# Side-chain changes in a minibinder against CheX

The target is the chemotaxis protein CheX from Brevundimonas, possibly a single domain of it: MSVELRLGSVLDIHAAEPLRVQLLALRGQSVVVDGSGVERLGGLCLQVLMSAQKTWASDGHSLVIEGVSRDFADQWNAFGAAGLAHPQGEAA

The starting design is a minibinder of 89 residues: SMSIEEIIQSIWDEASPEKGPATFMYVVYVLMPIMLKKTKEELKEIIKALYRFLKKHADLFTEEQVKMLEDELRELIEDFGVDLELENV

Predicted structure:
Amino acid sequence: MSVELRLGSVLDIHAAEPLRVQLLALRGQSVVVDGSGVERLGGLCLQVLMSAQKTWASDGHSLVIEGVSRDFADQWNAFGAAGLAHPQGEAA
Amino acid sequence: SMSIEEIIQSIWDEASPEKGPATFMYVVYVLMPIMLKKTKEELKEIIKALYRFLKKHADLFTEEQVKMLEDELRELIEDFGVDLELENV
Repeated sequence: MSVELRLGSVLDIHAAEPLRVQLLALRGQSVVVDGSGVERLGGLCLQVLMSAQKTWASDGHSLVIEGVSRDFADQWNAFGAAGLAHPQGEAA
Repeated sequence: SMSIEEIIQSIWDEASPEKGPATFMYVVYVLMPIMLKKTKEELKEIIKALYRFLKKHADLFTEEQVKMLEDELRELIEDFGVDLELENV
């Protein structure tokens, strides 16, 4: 049983608190995060997502980021973060 | 009575034992609610302290990662409207 959360295109510092609030409202459920439309991922929003993945795992639920854009994946990997699905169109 | 530097260090120390660029952004994330309540002059001092902390730990990062983290701080400067150039810190 899971719900989908679709990310907006620009995840800058102004998007971080709204994203955190959206995620908290879904706590207690497994979540599929759709990152396919993301054009910019700032470090704060990246940290919100990483923290949420840890929180959901601690709760006994999953938070999975599926369908990530190339820009999303590039930024996530540049920060040395783990647990990211492969970006759309980046398969060998 | 903790200085901003001591606060930054405390957050850093309590974060994941595996330190990296995401750990630095965790520090910024924890400070963000406080920063949203500060004047531009206070924000300037906080951002300067974050930059000094980044340089203090620069050996933990690649040159590309340092540049990326500096760009994150420049984004904060721009978005908060702070009169600060990192090269002068």

The site on CheX includes a helical stretch carrying Gly43, Leu44, Gln47 and Val48, a nonpolar patch at Ala78 and Phe79, and a more polar area around Asp12, Ile13, His14 and Arg40. The binder meets it with its second and fourth helices. All structures and binding effects described here are computed, and none has been tested by experiment.

Each mutant is made from, and compared with, the parent, meaning the best design so far. Mutations are always in the binder.

## 1. Met25→Gln

What happens when glutamine replaces Met25 in helix 2?

Predicted affinity falls sharply. In the parent, Met25 rests against the target's Gly43, Leu44 and Phe79, whereas the mutant has no reliably modeled binding position. Glutamine is similar in length, but its amide needs hydrogen-bond partners, so this greasy spot probably suits methionine's flexible, nonpolar chain better.

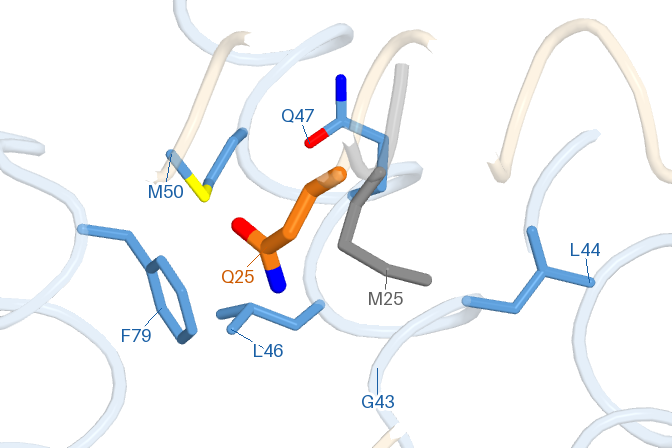
Met25→Gln, with the old side chain in gray, the new one in orange, and target residues including Gly43, Leu44 and Phe79 in blue. The close-ups each come from a single predicted structure, whose polar contacts are dashed; the text goes by what most predictions agree on, which may be fewer bonds.

## 2. Pro21→Trp/Ala22→Tyr

How does the binder fare with two aromatic residues early in helix 2?

The pair is predicted to impair binding severely. The parent's Pro21 lies against target Phe79, and its Ala22 only grazes the target's Gln47, Met50 and Phe79. The mutant cannot be placed with confidence. Crowding by the large rings is plausible, though either mutation could be responsible.

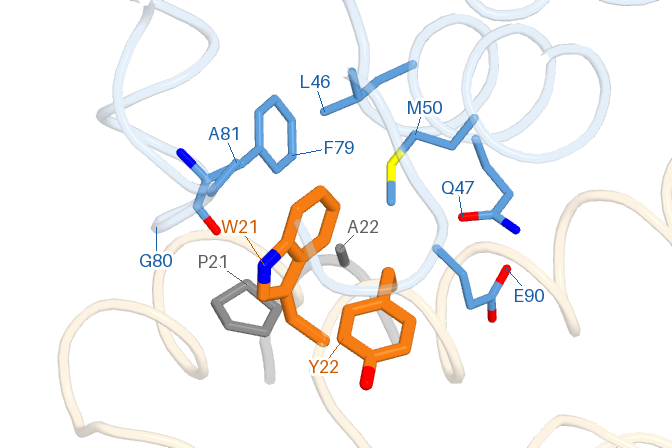
Pro21→Trp/Ala22→Tyr, with target residues including Gln47, Met50, Phe79 and Gly80.

## 3. Met25→Asn/Glu75→Asp

What is the effect of shorter, polar side chains at positions 25 and 75?

Predicted affinity is far lower, and no dependable complex emerges. Asparagine puts an amide where methionine meets the target's Leu44 and Phe79. Aspartate keeps the charge of binder Glu75 but may fall short of its salt-bridge partner, target Arg40. The two effects cannot be separated here.

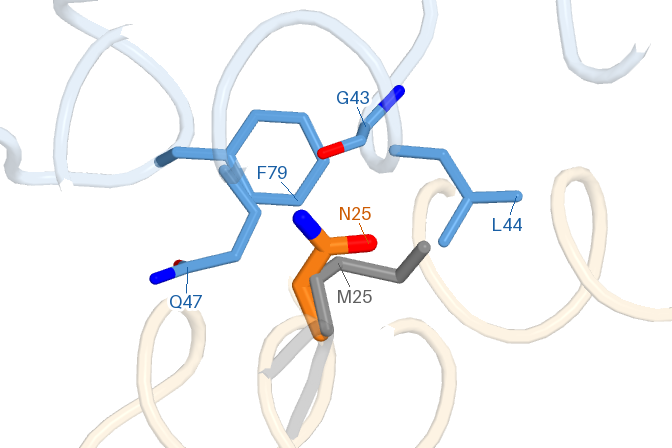
Met25→Asn, with the mutant laid onto the parent's pose beside target Gly43, Leu44, Gln47 and Phe79.

## 4. Met68→Tyr

How does tyrosine compare with methionine at position 68 in helix 4?

Predicted affinity drops steeply. Met68 sits against the target's Ala78 and Phe79, and with tyrosine the binder's placement becomes uncertain. A rigid ring may be unable to follow a surface that methionine can bend to fit.

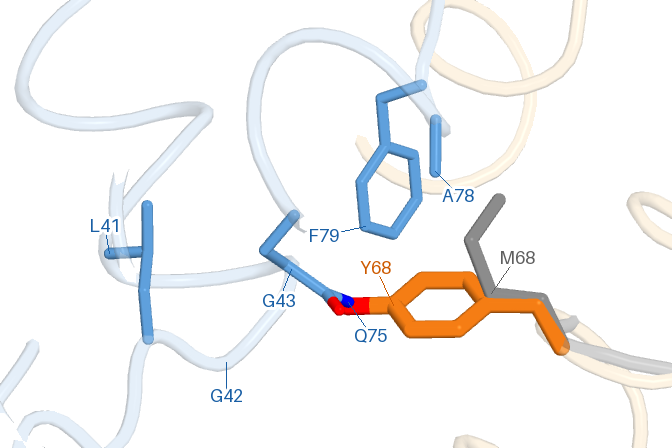
Met68→Tyr, overlaid on the parent's pose, with target residues including Gln75, Ala78 and Phe79.

## 5. Gly20→Thr

What follows from giving position 20, in the loop before helix 2, a threonine side chain?

Predicted affinity rises greatly. Glycine makes no lasting contact with CheX, while threonine hydrogen-bonds to the backbone of target Phe79 and rests against target Gly80. A small polar residue seems well matched to this exposed backbone, and it may also make the loop less floppy. This mutant becomes the parent.

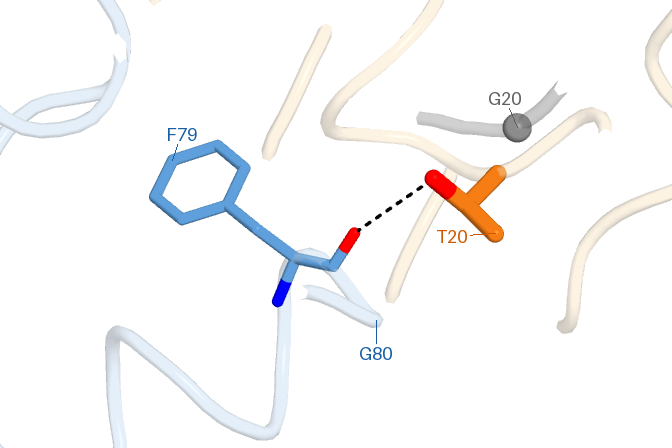
Gly20→Thr beside target Phe79 and Gly80.

## 6. Tyr29→Leu

What does exchanging the ring of Tyr29 in helix 2 for leucine do?

The exchange is predicted to impair binding. Tyrosine lies across the target's Gln47 and Val48. Leucine keeps Gln47 but touches target Leu44 in place of Val48, which suggests that a longer, flatter side chain covers this part of the helix better. Tyr29 stays.

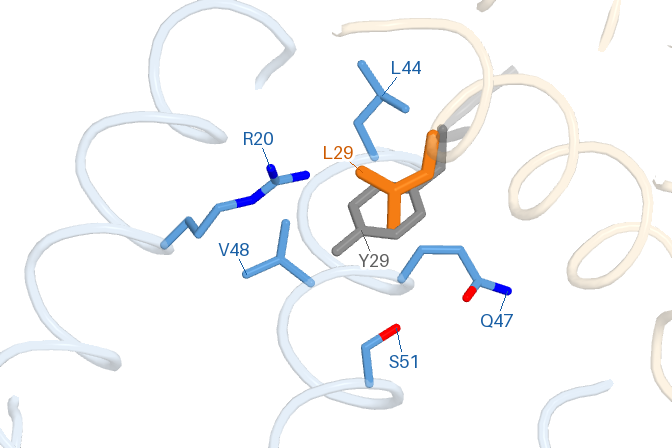
Tyr29→Leu, with target residues including Leu44, Gln47, Val48 and Ser51.

## 7. Thr20→Phe/Pro21→Ser

How do phenylalanine at position 20 and serine at position 21 act together?

Predicted affinity is much lower, and the mutant finds no well-defined place on CheX. The mutations remove both the threonine that bonds to the backbone of target Phe79 and the proline that leans on that same residue. Either loss could explain the result.

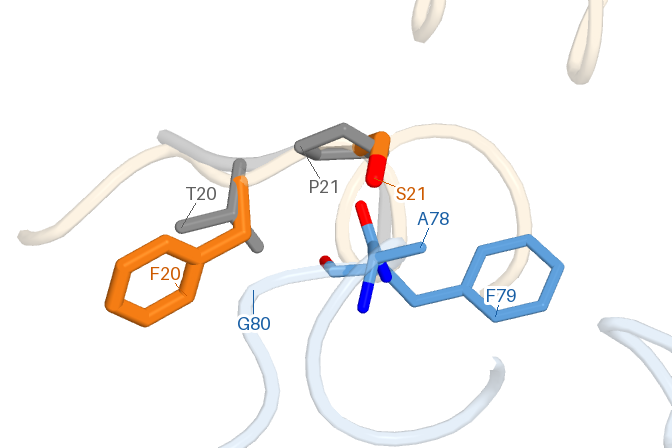
Thr20→Phe/Pro21→Ser, superimposed on the parent's pose near target Ala78, Phe79 and Gly80.

## 8. Met68→Phe

What if position 68 carries a ring with no hydroxyl?

Predicted affinity falls a long way. Phenylalanine still touches target Ala78, but it trades methionine's contact with target Phe79 for one with target Gln75. Since both tyrosine and phenylalanine fare badly, the ring's shape is a likelier cause than the hydroxyl.

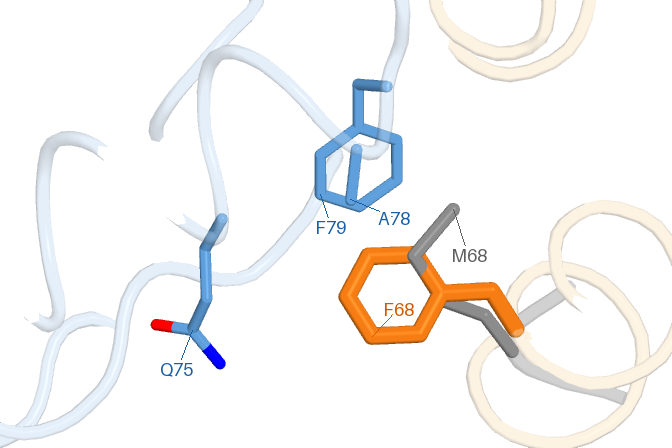
Met68→Phe beside target Gln75, Ala78 and Phe79.

## 9. Asp59→Gly/Glu64→Asp

What comes of removing an acidic side chain in helix 3 and shortening one in helix 4?

Predicted affinity is essentially unchanged. Neither position holds a steady contact with CheX before or after mutation, which probably explains the tolerance. The mutations are not carried forward.

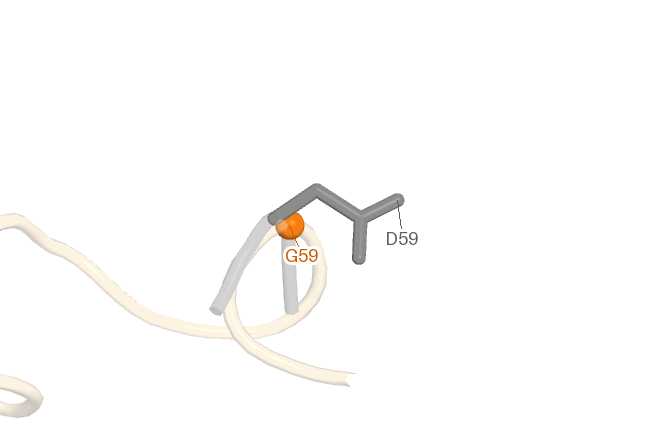
Asp59→Gly, with no target residue close enough to be drawn.

## 10. Pro21→Leu

How does leucine perform in place of Pro21?

It is predicted to impair binding heavily. Leucine still contacts target Phe79, but other parts of the interface shift. Binder Gln65 loses its hydrogen bond to the backbone of target Ala78, and binder Glu72 leaves target Gly42, although binder Tyr29 gains target Leu44. Proline's compact ring may let helix 4 seat more closely.

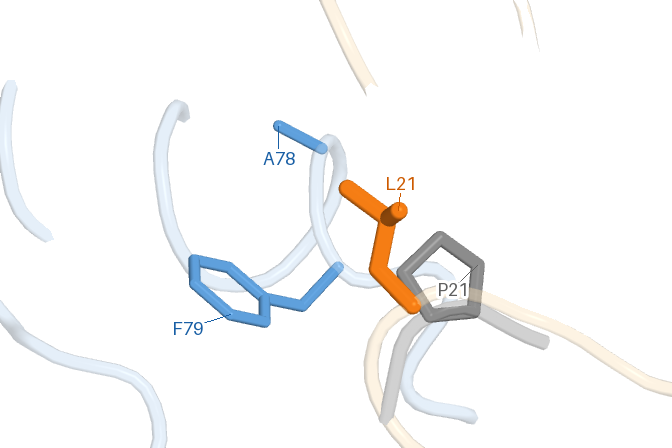
Pro21→Leu beside target Ala78 and Phe79.

## 11. Glu75→Phe

Binder Glu75 lies near both Asp12 and Arg40 of the target, so what happens when it becomes phenylalanine?

Predicted affinity is far lower. Glutamate forms a salt bridge with Arg40 and touches target Ile13, despite the like charge of Asp12 nearby. Phenylalanine removes that repulsion but merely rests against Arg40. The salt bridge and the Ile13 contact appear to be worth more than the repulsion costs.

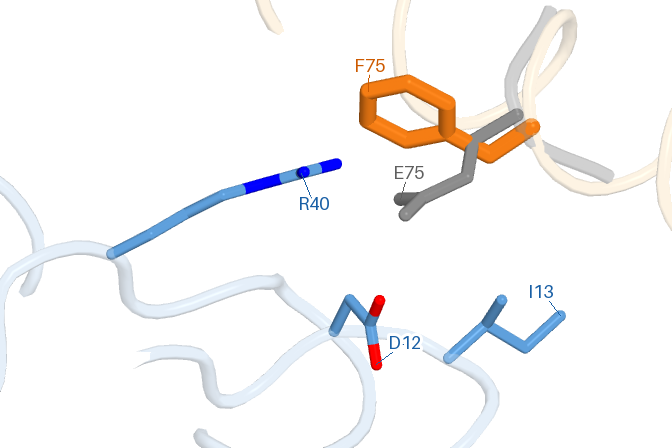
Glu75→Phe beside target Asp12, Ile13 and Arg40.

## 12. Val28→Met

What does a longer nonpolar side chain do at position 28 in helix 2?

Predicted affinity falls. Valine sits against target Leu44, whereas methionine only brushes it. The short, branched side chain probably presents its surface just where it is needed, so extra length brings no extra packing.

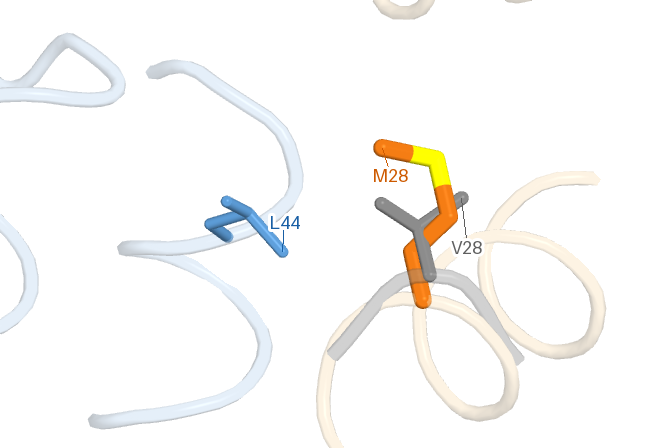
Val28→Met beside target Leu44.

## 13. Thr20→Ile

Isoleucine branches at the same carbon as threonine, so how do they compare at position 20?

With isoleucine, predicted affinity is much lower. The contact with target Gly80 survives, but the hydrogen bond to the backbone of target Phe79 is gone. Elsewhere, binder Ala22 gains target Met50 and binder Glu72 loses target Gly42. The comparison points to threonine's hydroxyl, more than its branching, as the useful feature.

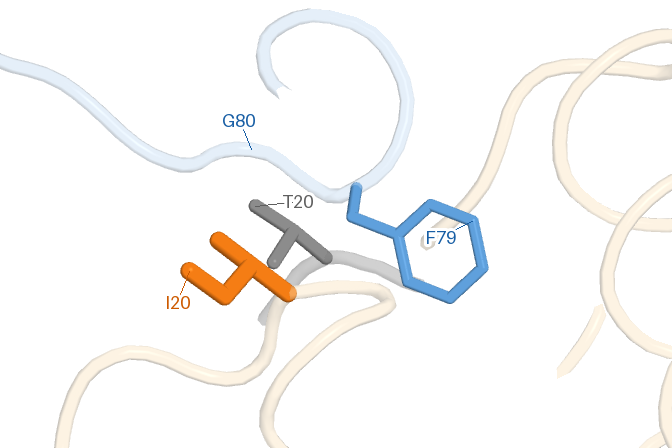
Thr20→Ile beside target Phe79 and Gly80.

## 14. Met25→Leu/Leu69→Ile

What is the result of two swaps that keep the side chains nonpolar?

Together they are predicted to impair binding severely. In the parent, both residues touch target Phe79, and Met25 also reaches the target's Gly43 and Leu44. The mutant yields no trustworthy bound arrangement. Shape seems to matter as well as hydrophobicity, but neither mutation can be blamed alone.

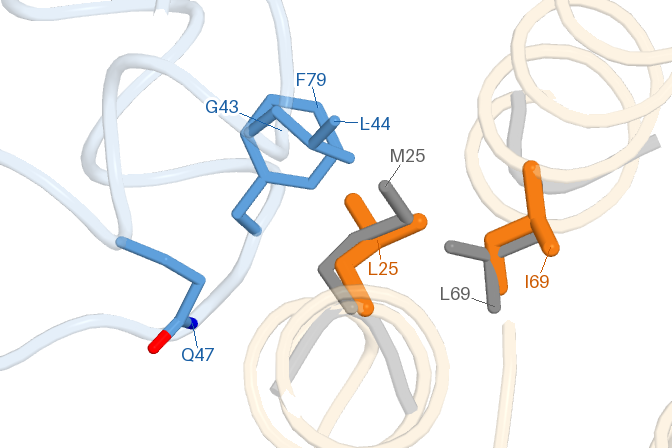
Met25→Leu/Leu69→Ile beside target Gly43, Leu44, Gln47 and Phe79.

## 15. Thr20→Trp

How does the interface respond to tryptophan in the loop at position 20?

Predicted affinity falls sharply. Tryptophan rests on target Ala81, giving up threonine's hydrogen bond to target Phe79 and its contact with target Gly80. Binder Ala22 loses its backbone hydrogen bond to target Gln47, and the binder's Met32 and Glu72 leave the target's Leu44 and Gly42, respectively.

Binder Met25 now touches target Gln47, and binder Tyr29 hydrogen-bonds to the target's Glu17 and Arg20, but these gains do not make up the difference. Such scattered changes suggest that the bulky ring shifts the whole binder.

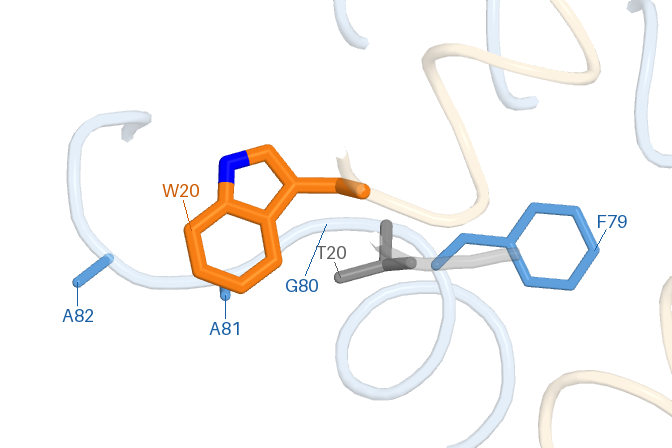
Thr20→Trp beside target Phe79, Gly80, Ala81 and Ala82.

## 16. Tyr29→Phe/Asp79→Tyr

What happens when binder position 29 loses its hydroxyl and binder position 79, in helix 4, becomes tyrosine?

Predicted affinity is higher, and this mutant becomes the parent. Phe29 keeps the contacts with the target's Gln47 and Val48 and adds its Ser51. Tyr79 lies against the target's Ile13 and His14, as aspartate does, but lacks aspartate's hydrogen bond to His14. Binder Leu76 also loses touch with Ile13. Better packing by the rings may outweigh those losses, though the gain cannot be assigned to either mutation alone.

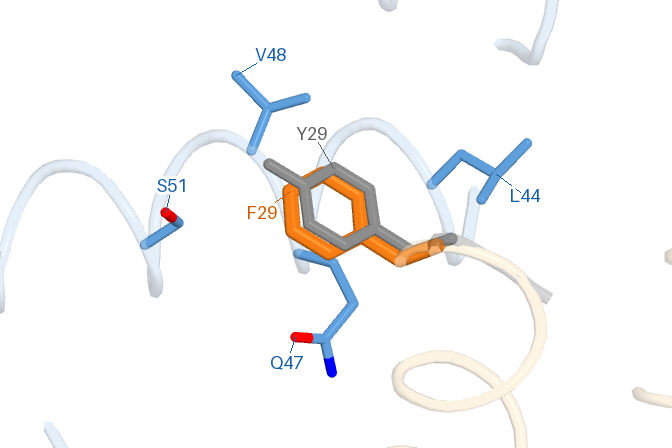
Tyr29→Phe beside target Leu44, Gln47, Val48 and Ser51.

## The best design and what CheX favors

The best design carries Gly20→Thr/Tyr29→Phe/Asp79→Tyr. Its predicted affinity is far higher than that of the starting design, and its interface is modeled with confidence.

Its sequence is: SMSIEEIIQSIWDEASPEKTPATFMYVVFVLMPIMLKKTKEELKEIIKALYRFLKKHADLFTEEQVKMLEDELRELIEYFGVDLELENV

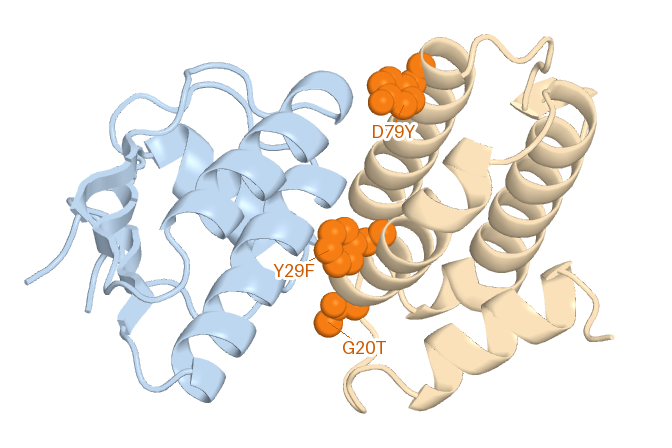
The whole final complex, with CheX in pale blue, the binder in pale orange, and side chains that differ from the start as orange spheres.

The predictions favor a close fit around target Phe79. On the binder, that means threonine at position 20 to hydrogen-bond to the target's backbone, compact proline and alanine at 21 and 22, and flexible methionines at 25 and 68. The binder's Ala22, Gln65 and Glu72 add hydrogen bonds to the target's backbone at Phe79, Ala78 and Gly43, respectively.

Along the target helix bearing Leu44, Gln47 and Val48, the favored binder has a short, branched valine at 28 and an aromatic ring at 29, with its Met32 also covering Leu44. Toward target Arg40, the predictions favor glutamate at 75 for the salt bridge. Tyrosine at binder position 79 covers the target's Ile13 and His14, although it is supported only in combination with binder Phe29.

The predictions argue against large or purely nonpolar side chains at binder position 20, leucine at 21 or 29, methionine at 28, an amide at 25, aromatic rings at 68, and trading the charge at 75 for a ring. Even swaps that preserve hydrophobic character can sharply lower predicted affinity when they lie against target Phe79.